The target is peptide methionine sulfoxide reductase MsrB, from bacteria.

Target sequence: MDKIVKSDEEWRRELSPEAYRITRQHGTERPFSNDRFPKAPGTFRCVACGLPLFDAATKYDSGSGWPSFWKPLSEQVVEETEDRSLGMVRTEVHCARCESHLGHVFPDGPEPTGLRYCINGAALRFEPASESRT

Starting binder sequence: SEIQRLLRELKNAKTAKEAIEALRKIAAYKYRYGMSKRDKKQLVRIGMKALERLEENMSEEDKNLVYSTIMYAS

Predicted starting complex, target first:
């Protein structure tokens, strides 16, 4: 996938302060601060570059305080990095196009994948399926 | 039980450092043994109360660490 590369100043101008901290500075949002998306069909897109990342049908209520998905739209839209920053191994997940930090994936999720993609809501923009764009 | 003792440690934390330490122990417990849905719910509730109690006295770095650890453990 062709990468989008911008300067820190360009990202800071285009993103809200919260989205910039989360996506460019690897921040984690406060639990329950951005977890209220419509329960409707649609697509969750990268807030920074607009790449489609998750289908609403894969979203589930984990009770954690963050939007949670049991798989991405495809294996090509997210990339993973080993993260040892908490003294244990976690798998960091970021947008494959603009490399914006999204969150982490854990092996404690539901069937069919057993995976929990635990994503900062400030890293996402929801596009309802009821809207058509040309 | 060990998870209940750790959750109590988090509940009783008086500083960001104490809360972070308790959360790291809970995360290590979850990594090794897993956690029930009930214990995960309890973690979220206790973690949020700790944030309400301690957040104003945390640096941005400490807040980020607490949020990240809750994300992992929940």
């Amino acid at each position: 996938m062709d990468k989008i590369v911008k300067s820190d100043e360009e990202w800071r101008r285009e993103l809200s302060p919260e989205a910039y901290r989360i996506t460019r500075q690897h921040g984690t949002e406060r639990p329950f601060s951005n977890d209220r998306f419509p329960k409707a069909p649609g697509t969750f897109r990268c807030v920074a570059c607009g790449l489609p990342l998750f289908d609403a049908a894969t979203k589930y209520d984990s009770g954690s305080g963050w939007p949670s998905f049991w798989k991405p739209l495809s294996e090509q839209v997210v990339e993973e990095t080993e993260d040892r920053s908490l003294g244990m191994v976690r798998t960091e997940v970021h947008c494959a196009r603009c490399e914006s930090h999204l969150g982490h994936v854990f092996p404690d999720g539901p069937e069919p994948t057993g995976l929990r993609y635990c994503i900062n809501g400030a890293a996402l923009r929801f596009e309802p399926a009821s809207e058509s764009r040309t | 039980s060990e998870i209940q003792r750790l959750l109590r440690e988090l509940k009783n934390a008086k500083t960001a450092k104490e809360a972070i330490e308790a959360l790291r122990k809970i995360a290590a417990y979850k990594y090794r043994y897993g956690m029930s849905k009930r214990d995960k719910k309890q973690l979220v509730r206790i973690g949020m109360k700790a944030l309400e109690r301690l957040e104003e006295n945390m640096s941005e770095e400490d807040k980020n660490l607490v949020y990240s650890t809750i994300m992992y453990a929940s």

Every structure and every effect on binding described here comes from a computer prediction, not from a measurement.

## Round 1: Y72->K

The swap Y72->K, in the binder's fourth helix, lowers predicted affinity. Tyrosine lies against the target's M88, R90 and F106, and its backbone hydrogen-bonds to R116. Lysine reaches the same three side chains but trades that bond for one to the backbone of V89. A flexible cation is probably a poor substitute for a ring beside an arginine and a phenylalanine. The starting design remains the parent sequence.

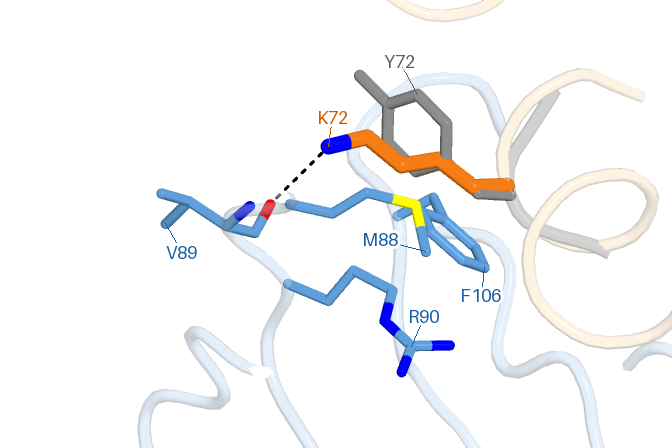
Y72->K beside target M88, V89, R90 and F106, with the old side chain gray, the new one orange and target residues blue. In every panel, a dashed line is a polar contact in that particular model; some don't hold up in repeat predictions, and the text doesn't count them.

## Round 2: A28->I, L65->M, M71->E

With A28->I, L65->M and M71->E together, the design ranks worse. Binder position 28 makes no lasting contact either way, while M65 settles against target L86. E71 keeps methionine's contacts with target W66, F106 and C118, adding a salt bridge to R90 and a hydrogen bond to H104. The cost of placing a charge among aromatic rings may outweigh those gains, though the swaps cannot be judged separately.

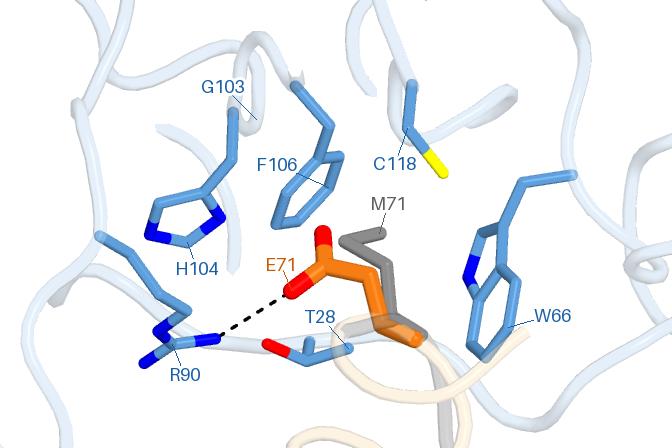
M71->E among target W66, R90, H104, F106 and C118.

## Round 3: E55->M

Computed binding goes down sharply with E55->M. From the loop before the binder's fourth helix, glutamate both rests against target R30 and forms a salt bridge with it. Methionine keeps only the nonpolar contact, which suggests that the charge pairing is what counts.

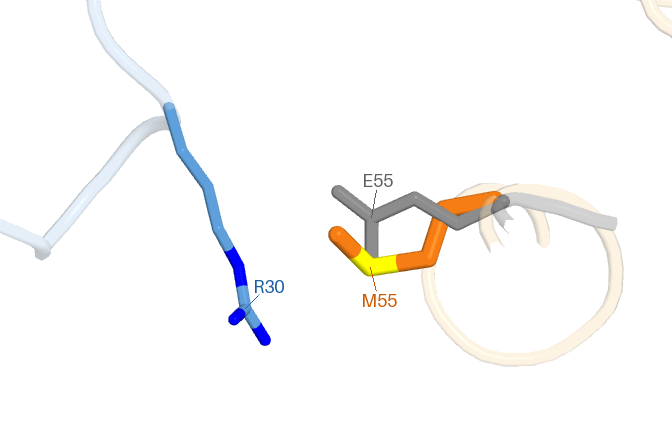
E55->M next to target R30.

## Round 4: Y67->D

Predicted affinity is far lower after Y67->D. This fourth-helix tyrosine spans the target loop of T28, E29, R30 and P31. Aspartate falls short of P31, and binder L51 loses that proline too. Aromatic rings stack well on proline, and a small carboxylate probably cannot replace such a broad surface.

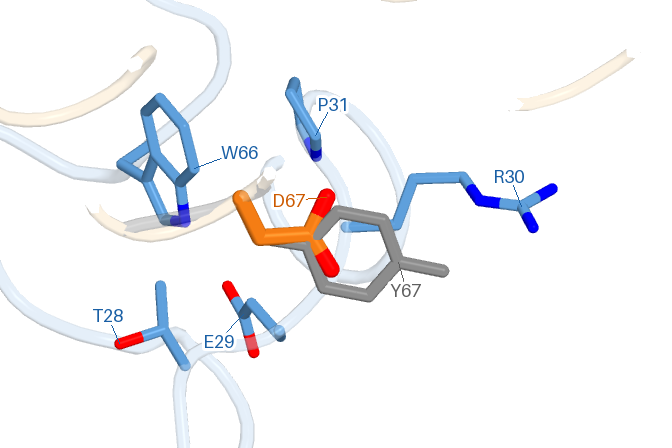
Y67->D against target T28, E29, R30 and P31.

## Round 5: E55->S, Y67->E, I70->F

The combination of E55->S, Y67->E and I70->F ranks far worse. Serine gives up the salt bridge and only grazes target R30, while E67 retains T28 and R30 but loses E29 and P31. F70 adds target P31 to the W66 contact that isoleucine already makes, apparently too little compensation for changing two sensitive positions.

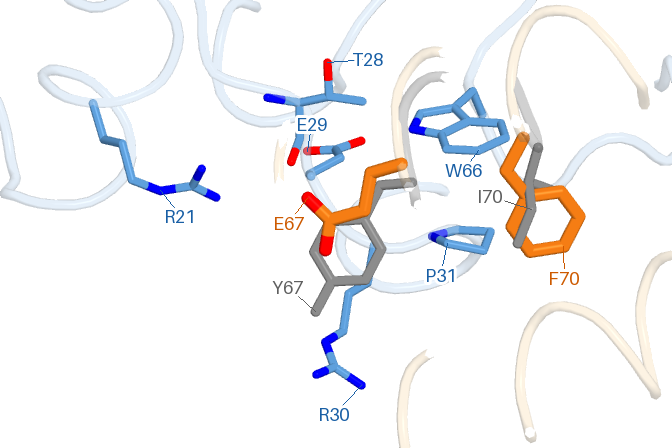
Y67->E and I70->F near target T28, E29, R30, P31 and W66.

## Round 6: E55->Q

E55->Q brings a large decrease in predicted affinity. Glutamine has nearly the shape of glutamate and hydrogen-bonds to target R30, but it cannot form a salt bridge. Binder L51 also slips off target P31. So conservative a swap points to the negative charge itself as the valuable feature.

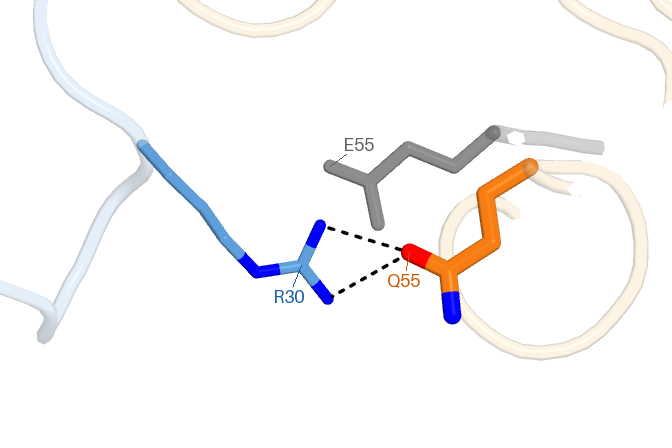
E55->Q beside target R30.

## Round 7: L51->Y, Y67->A, S68->D

Computed binding goes down when L51->Y, Y67->A and S68->D are combined. A67 touches only T28 of the target loop, and the backbone of binder M71 loses its bond to target R116. In return, Y51 in the third helix covers R30 as well as P31, and D68 keeps serine's hydrogen bond to T28 while pairing with R90. Binder E52 also gains a salt bridge to R30. These additions may soften the loss of the ring at 67, but none is tested alone.

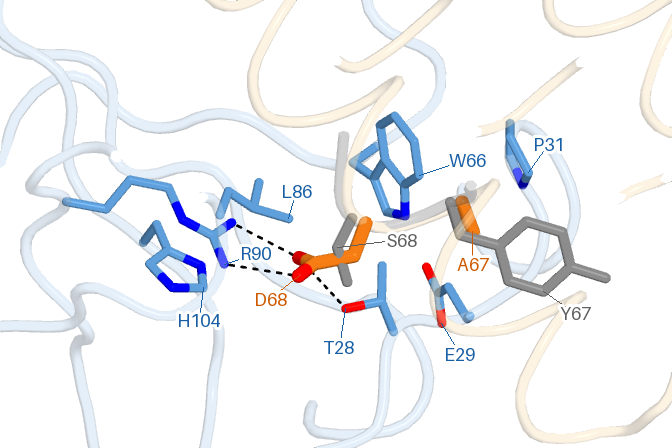
Y67->A and S68->D with target T28, E29, P31 and R90.

## Round 8: L51->Q, E52->H, E55->W

A design carrying L51->Q, E52->H and E55->W ranks much worse. In the parent sequence, L51 touches target P31, E52 brushes R30 and E55 pairs with that arginine. None of the replacements holds a stable contact, and binder M48 shifts from target F32 toward R30. Losing the salt bridge could by itself account for a fall this large.

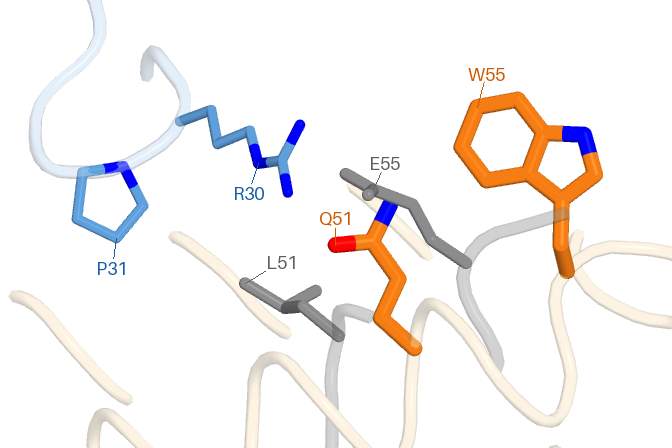
L51->Q and E55->W near target R30 and P31.

## Round 9: A28->T, Y67->E, I70->L

Predicted affinity decreases steeply with A28->T, Y67->E and I70->L. Binder position 28 again stays out of the interface. E67 reaches only the target's T28, and the hydrogen bond from binder S68 to that threonine disappears. L70 touches target P31 as well as W66, but as in round 5, extra contact from position 70 does not seem to replace the tyrosine.

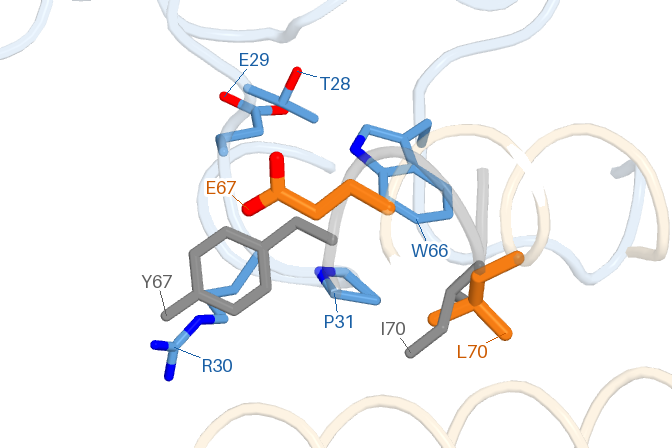
Y67->E and I70->L beside target T28, E29, R30, P31 and W66.

## Round 10: E55->I, M71->G, Y72->W

After E55->I, M71->G and Y72->W, computed binding is far lower. Isoleucine scarcely reaches target R30. Glycine keeps the backbone bond to R116 but leaves W66, F106 and C118 without methionine's side chain, and it tends to destabilize helices. W72 preserves tyrosine's side-chain contacts, though not its backbone bond to R116. With so much removed at once, tryptophan's own effect is unclear.

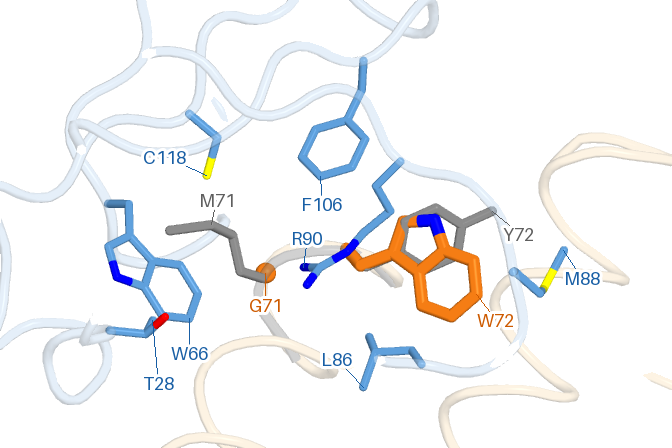
M71->G and Y72->W among target W66, M88, R90, F106 and C118.

## Round 11: E55->F

The single swap E55->F ranks far worse. An aromatic ring can stack against arginine, but this one makes only glancing contact with target R30, and binder L51 loses target P31. Like methionine and glutamine, phenylalanine lacks the charge that appears to hold this end of the interface.

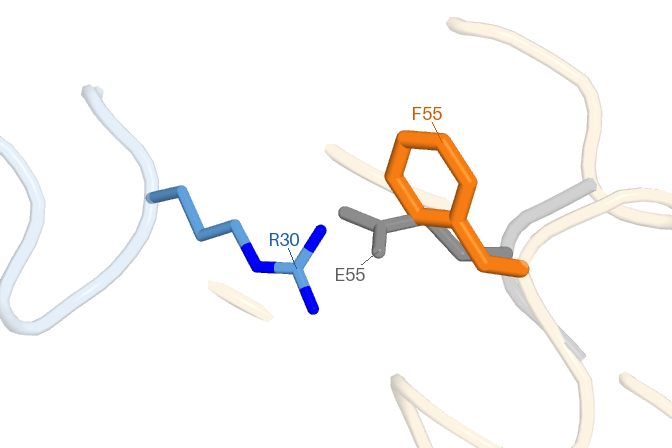
E55->F next to target R30.

## Round 12: K30->E

Reversing a charge in the binder's second helix with K30->E makes predicted affinity lower. Lysine forms a salt bridge with target D108, although it sits near the like charge of R116. Glutamate engages neither, and binder M71 loses contact with target F106. The attraction to D108 seems to be worth more than relief from the nearby arginine.

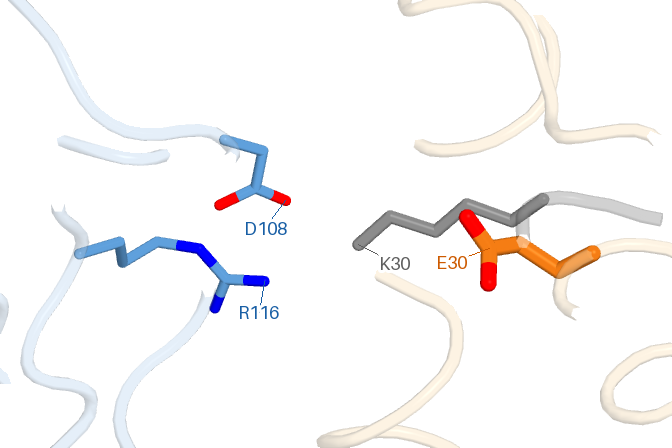
K30->E near target D108 and R116.

## Round 13: M48->Y, S68->A, Y72->K

Together, M48->Y, S68->A and Y72->K send computed binding a long way down. Y48, in the third helix, leaves methionine's nonpolar partners, target P31 and F32, to hydrogen-bond with R30. A68 touches M88 instead of bonding to T28, and binder N64 loses its own bond to T28. K72 bonds to the V89 backbone but keeps only F106 of tyrosine's partners. The fall exceeds that for Y72->K alone, so the other swaps probably add to it.

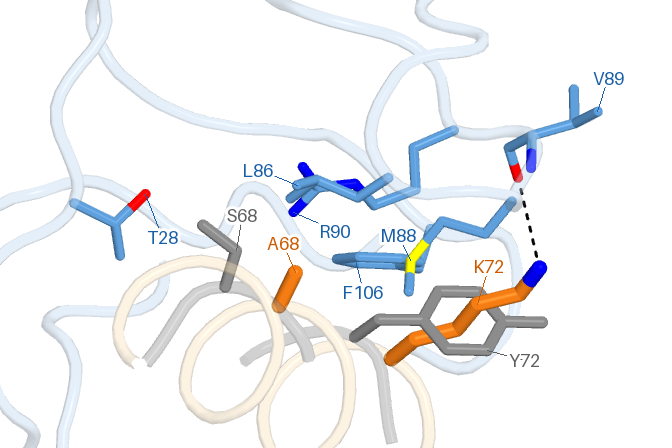
Y72->K and S68->A with target T28, M88, V89, R90 and F106.

## Round 14: N64->E

Predicted affinity increases with N64->E. Asparagine, in the binder's fourth helix, hydrogen-bonds to the backbone of target T28. The longer glutamate keeps that bond, adds one to the threonine side chain and lies against G27 and T28. No salt bridge appears, so a closer fit to this loop is a plausible explanation. Binder L65 also gains target L86, but it does so in many poorer variants too. This design becomes the parent sequence.

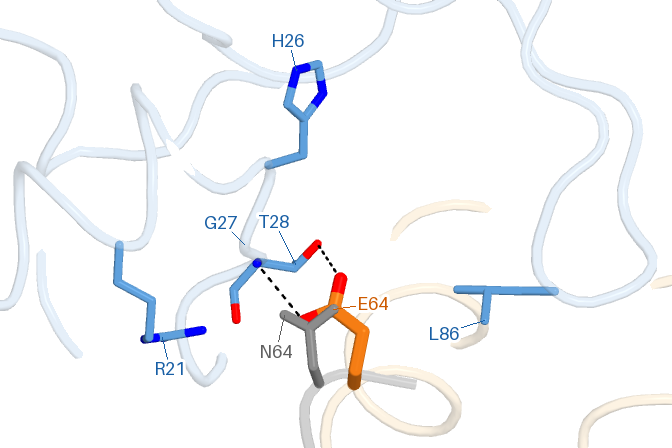
N64->E beside target G27 and T28.

## Round 15: A27->V, M48->Y, Y72->Q

Adding A27->V, M48->Y and Y72->Q to the new parent sequence ranks far worse. Neither residue at binder position 27 holds a contact. Y48 again bonds to target R30, this time keeping F32 but losing P31. Q72 preserves the backbone bond to R116 and the contact with F106, yet gives up M88 and R90. Thinner packing on two target patches is a likely cause, and the loss of binder K40's salt bridge to target D108 may contribute.

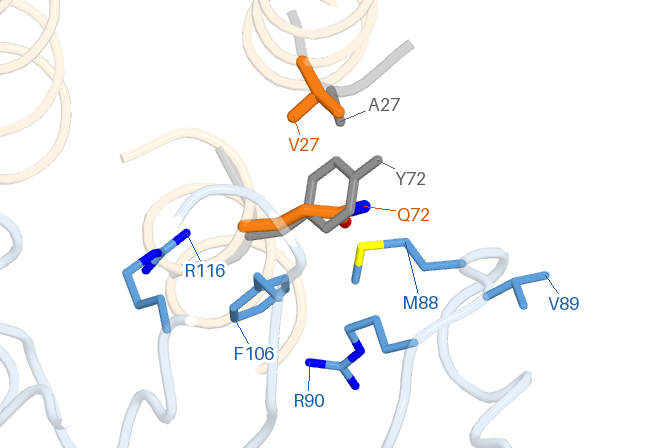
Y72->Q and A27->V with target M88, R90, F106 and R116.

## Round 16: Y72->V

With Y72->V, computed binding goes down. Valine still touches target M88, R90 and F106, but the backbone bond to R116 is lost. A short, branched side chain offers less surface than a ring and suits a helix less well, so merely being nonpolar appears insufficient here.

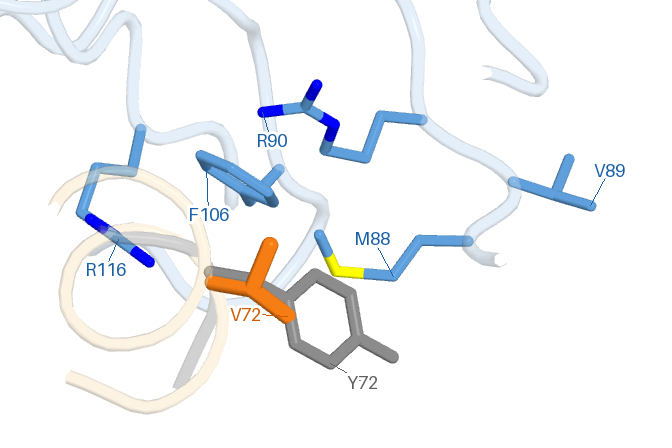
Y72->V among target M88, R90, F106 and R116.

## Round 17: K40->R, E64->L, T69->L

Predicted affinity is higher with K40->R, E64->L and T69->L. In the binder's third helix, R40 keeps lysine's salt bridge to target D108 and also presses against that residue and bonds to its backbone, despite coming near the positive R116. L69 rests on target M88, which threonine hardly reaches, and binder S74 gains a hydrogen bond to R116.

L64 keeps contact with target T28 but forfeits glutamate's hydrogen bonds, and binder S68 loses its bond there too. A firmer hold on D108 and M88 may outweigh these losses, although no single swap can be credited. All three pass into the parent sequence.

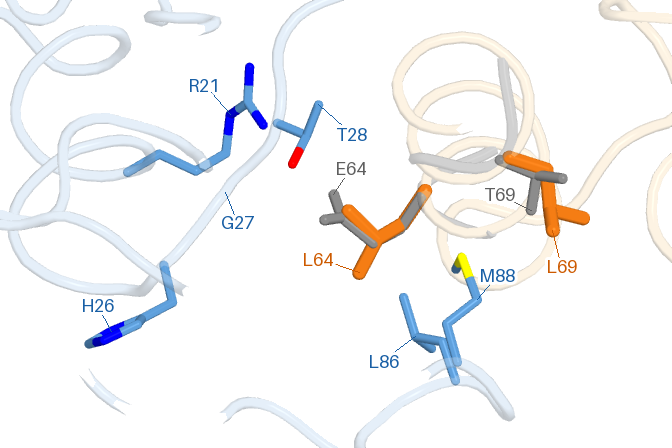
E64->L and T69->L near target G27, T28, L86 and M88.

## Round 18: E55->Q

Applied to this parent sequence, E55->Q again ranks far worse. Glutamate forms the salt bridge to target R30, and with glutamine the prediction finds no reliable binding arrangement, so new contacts cannot be described. The gains elsewhere apparently do not make the charge dispensable, and E55 stays.

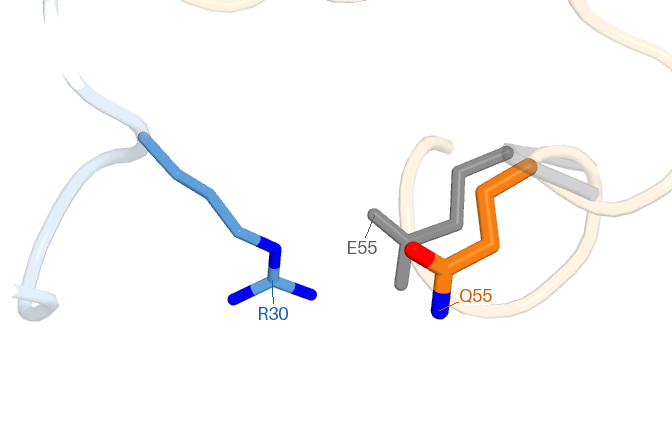
E55->Q beside target R30, with the variant overlaid on the earlier design's pose.

## What the target asks of a binder

The best design is the one from round 17, which differs from the start by K40->R, N64->L and T69->L. Its predicted affinity is far higher than the starting design's, and its interface is modelled with confidence.

Final binder sequence: SEIQRLLRELKNAKTAKEAIEALRKIAAYKYRYGMSKRDRKQLVRIGMKALERLEENMSEEDKLLVYSLIMYAS

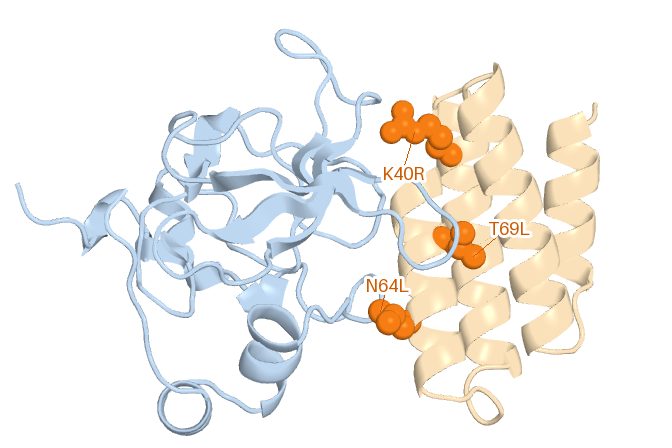
The whole final complex, with the target pale blue, the binder pale orange and the side chains that differ from the start as orange spheres.

Above all, the predictions favor glutamate at binder position 55, facing target R30, and tyrosine at 67, across the target's T28 to P31 loop. They also favor tyrosine at 72, against target M88, R90 and F106, and positive charge toward target D108, supplied by binder K30 and R40.

Nonpolar side chains complete the modelled interface, though the evidence for each comes from combined swaps. Binder M71 lies on target W66, F106 and C118, I70 on W66, and L69 on M88, while binder M48 and L51 cover the target's P31 and F32 patch. Position 64, beside target T28, looks more tolerant, since glutamate and leucine each appear in an improved design.

The predictions argue against neutral residues at binder position 55, small or acidic ones at 67, lysine or valine at 72, and glutamate at 30. New hydrogen bonds and salt bridges do not improve computed binding in these rounds when they come at the expense of those anchors.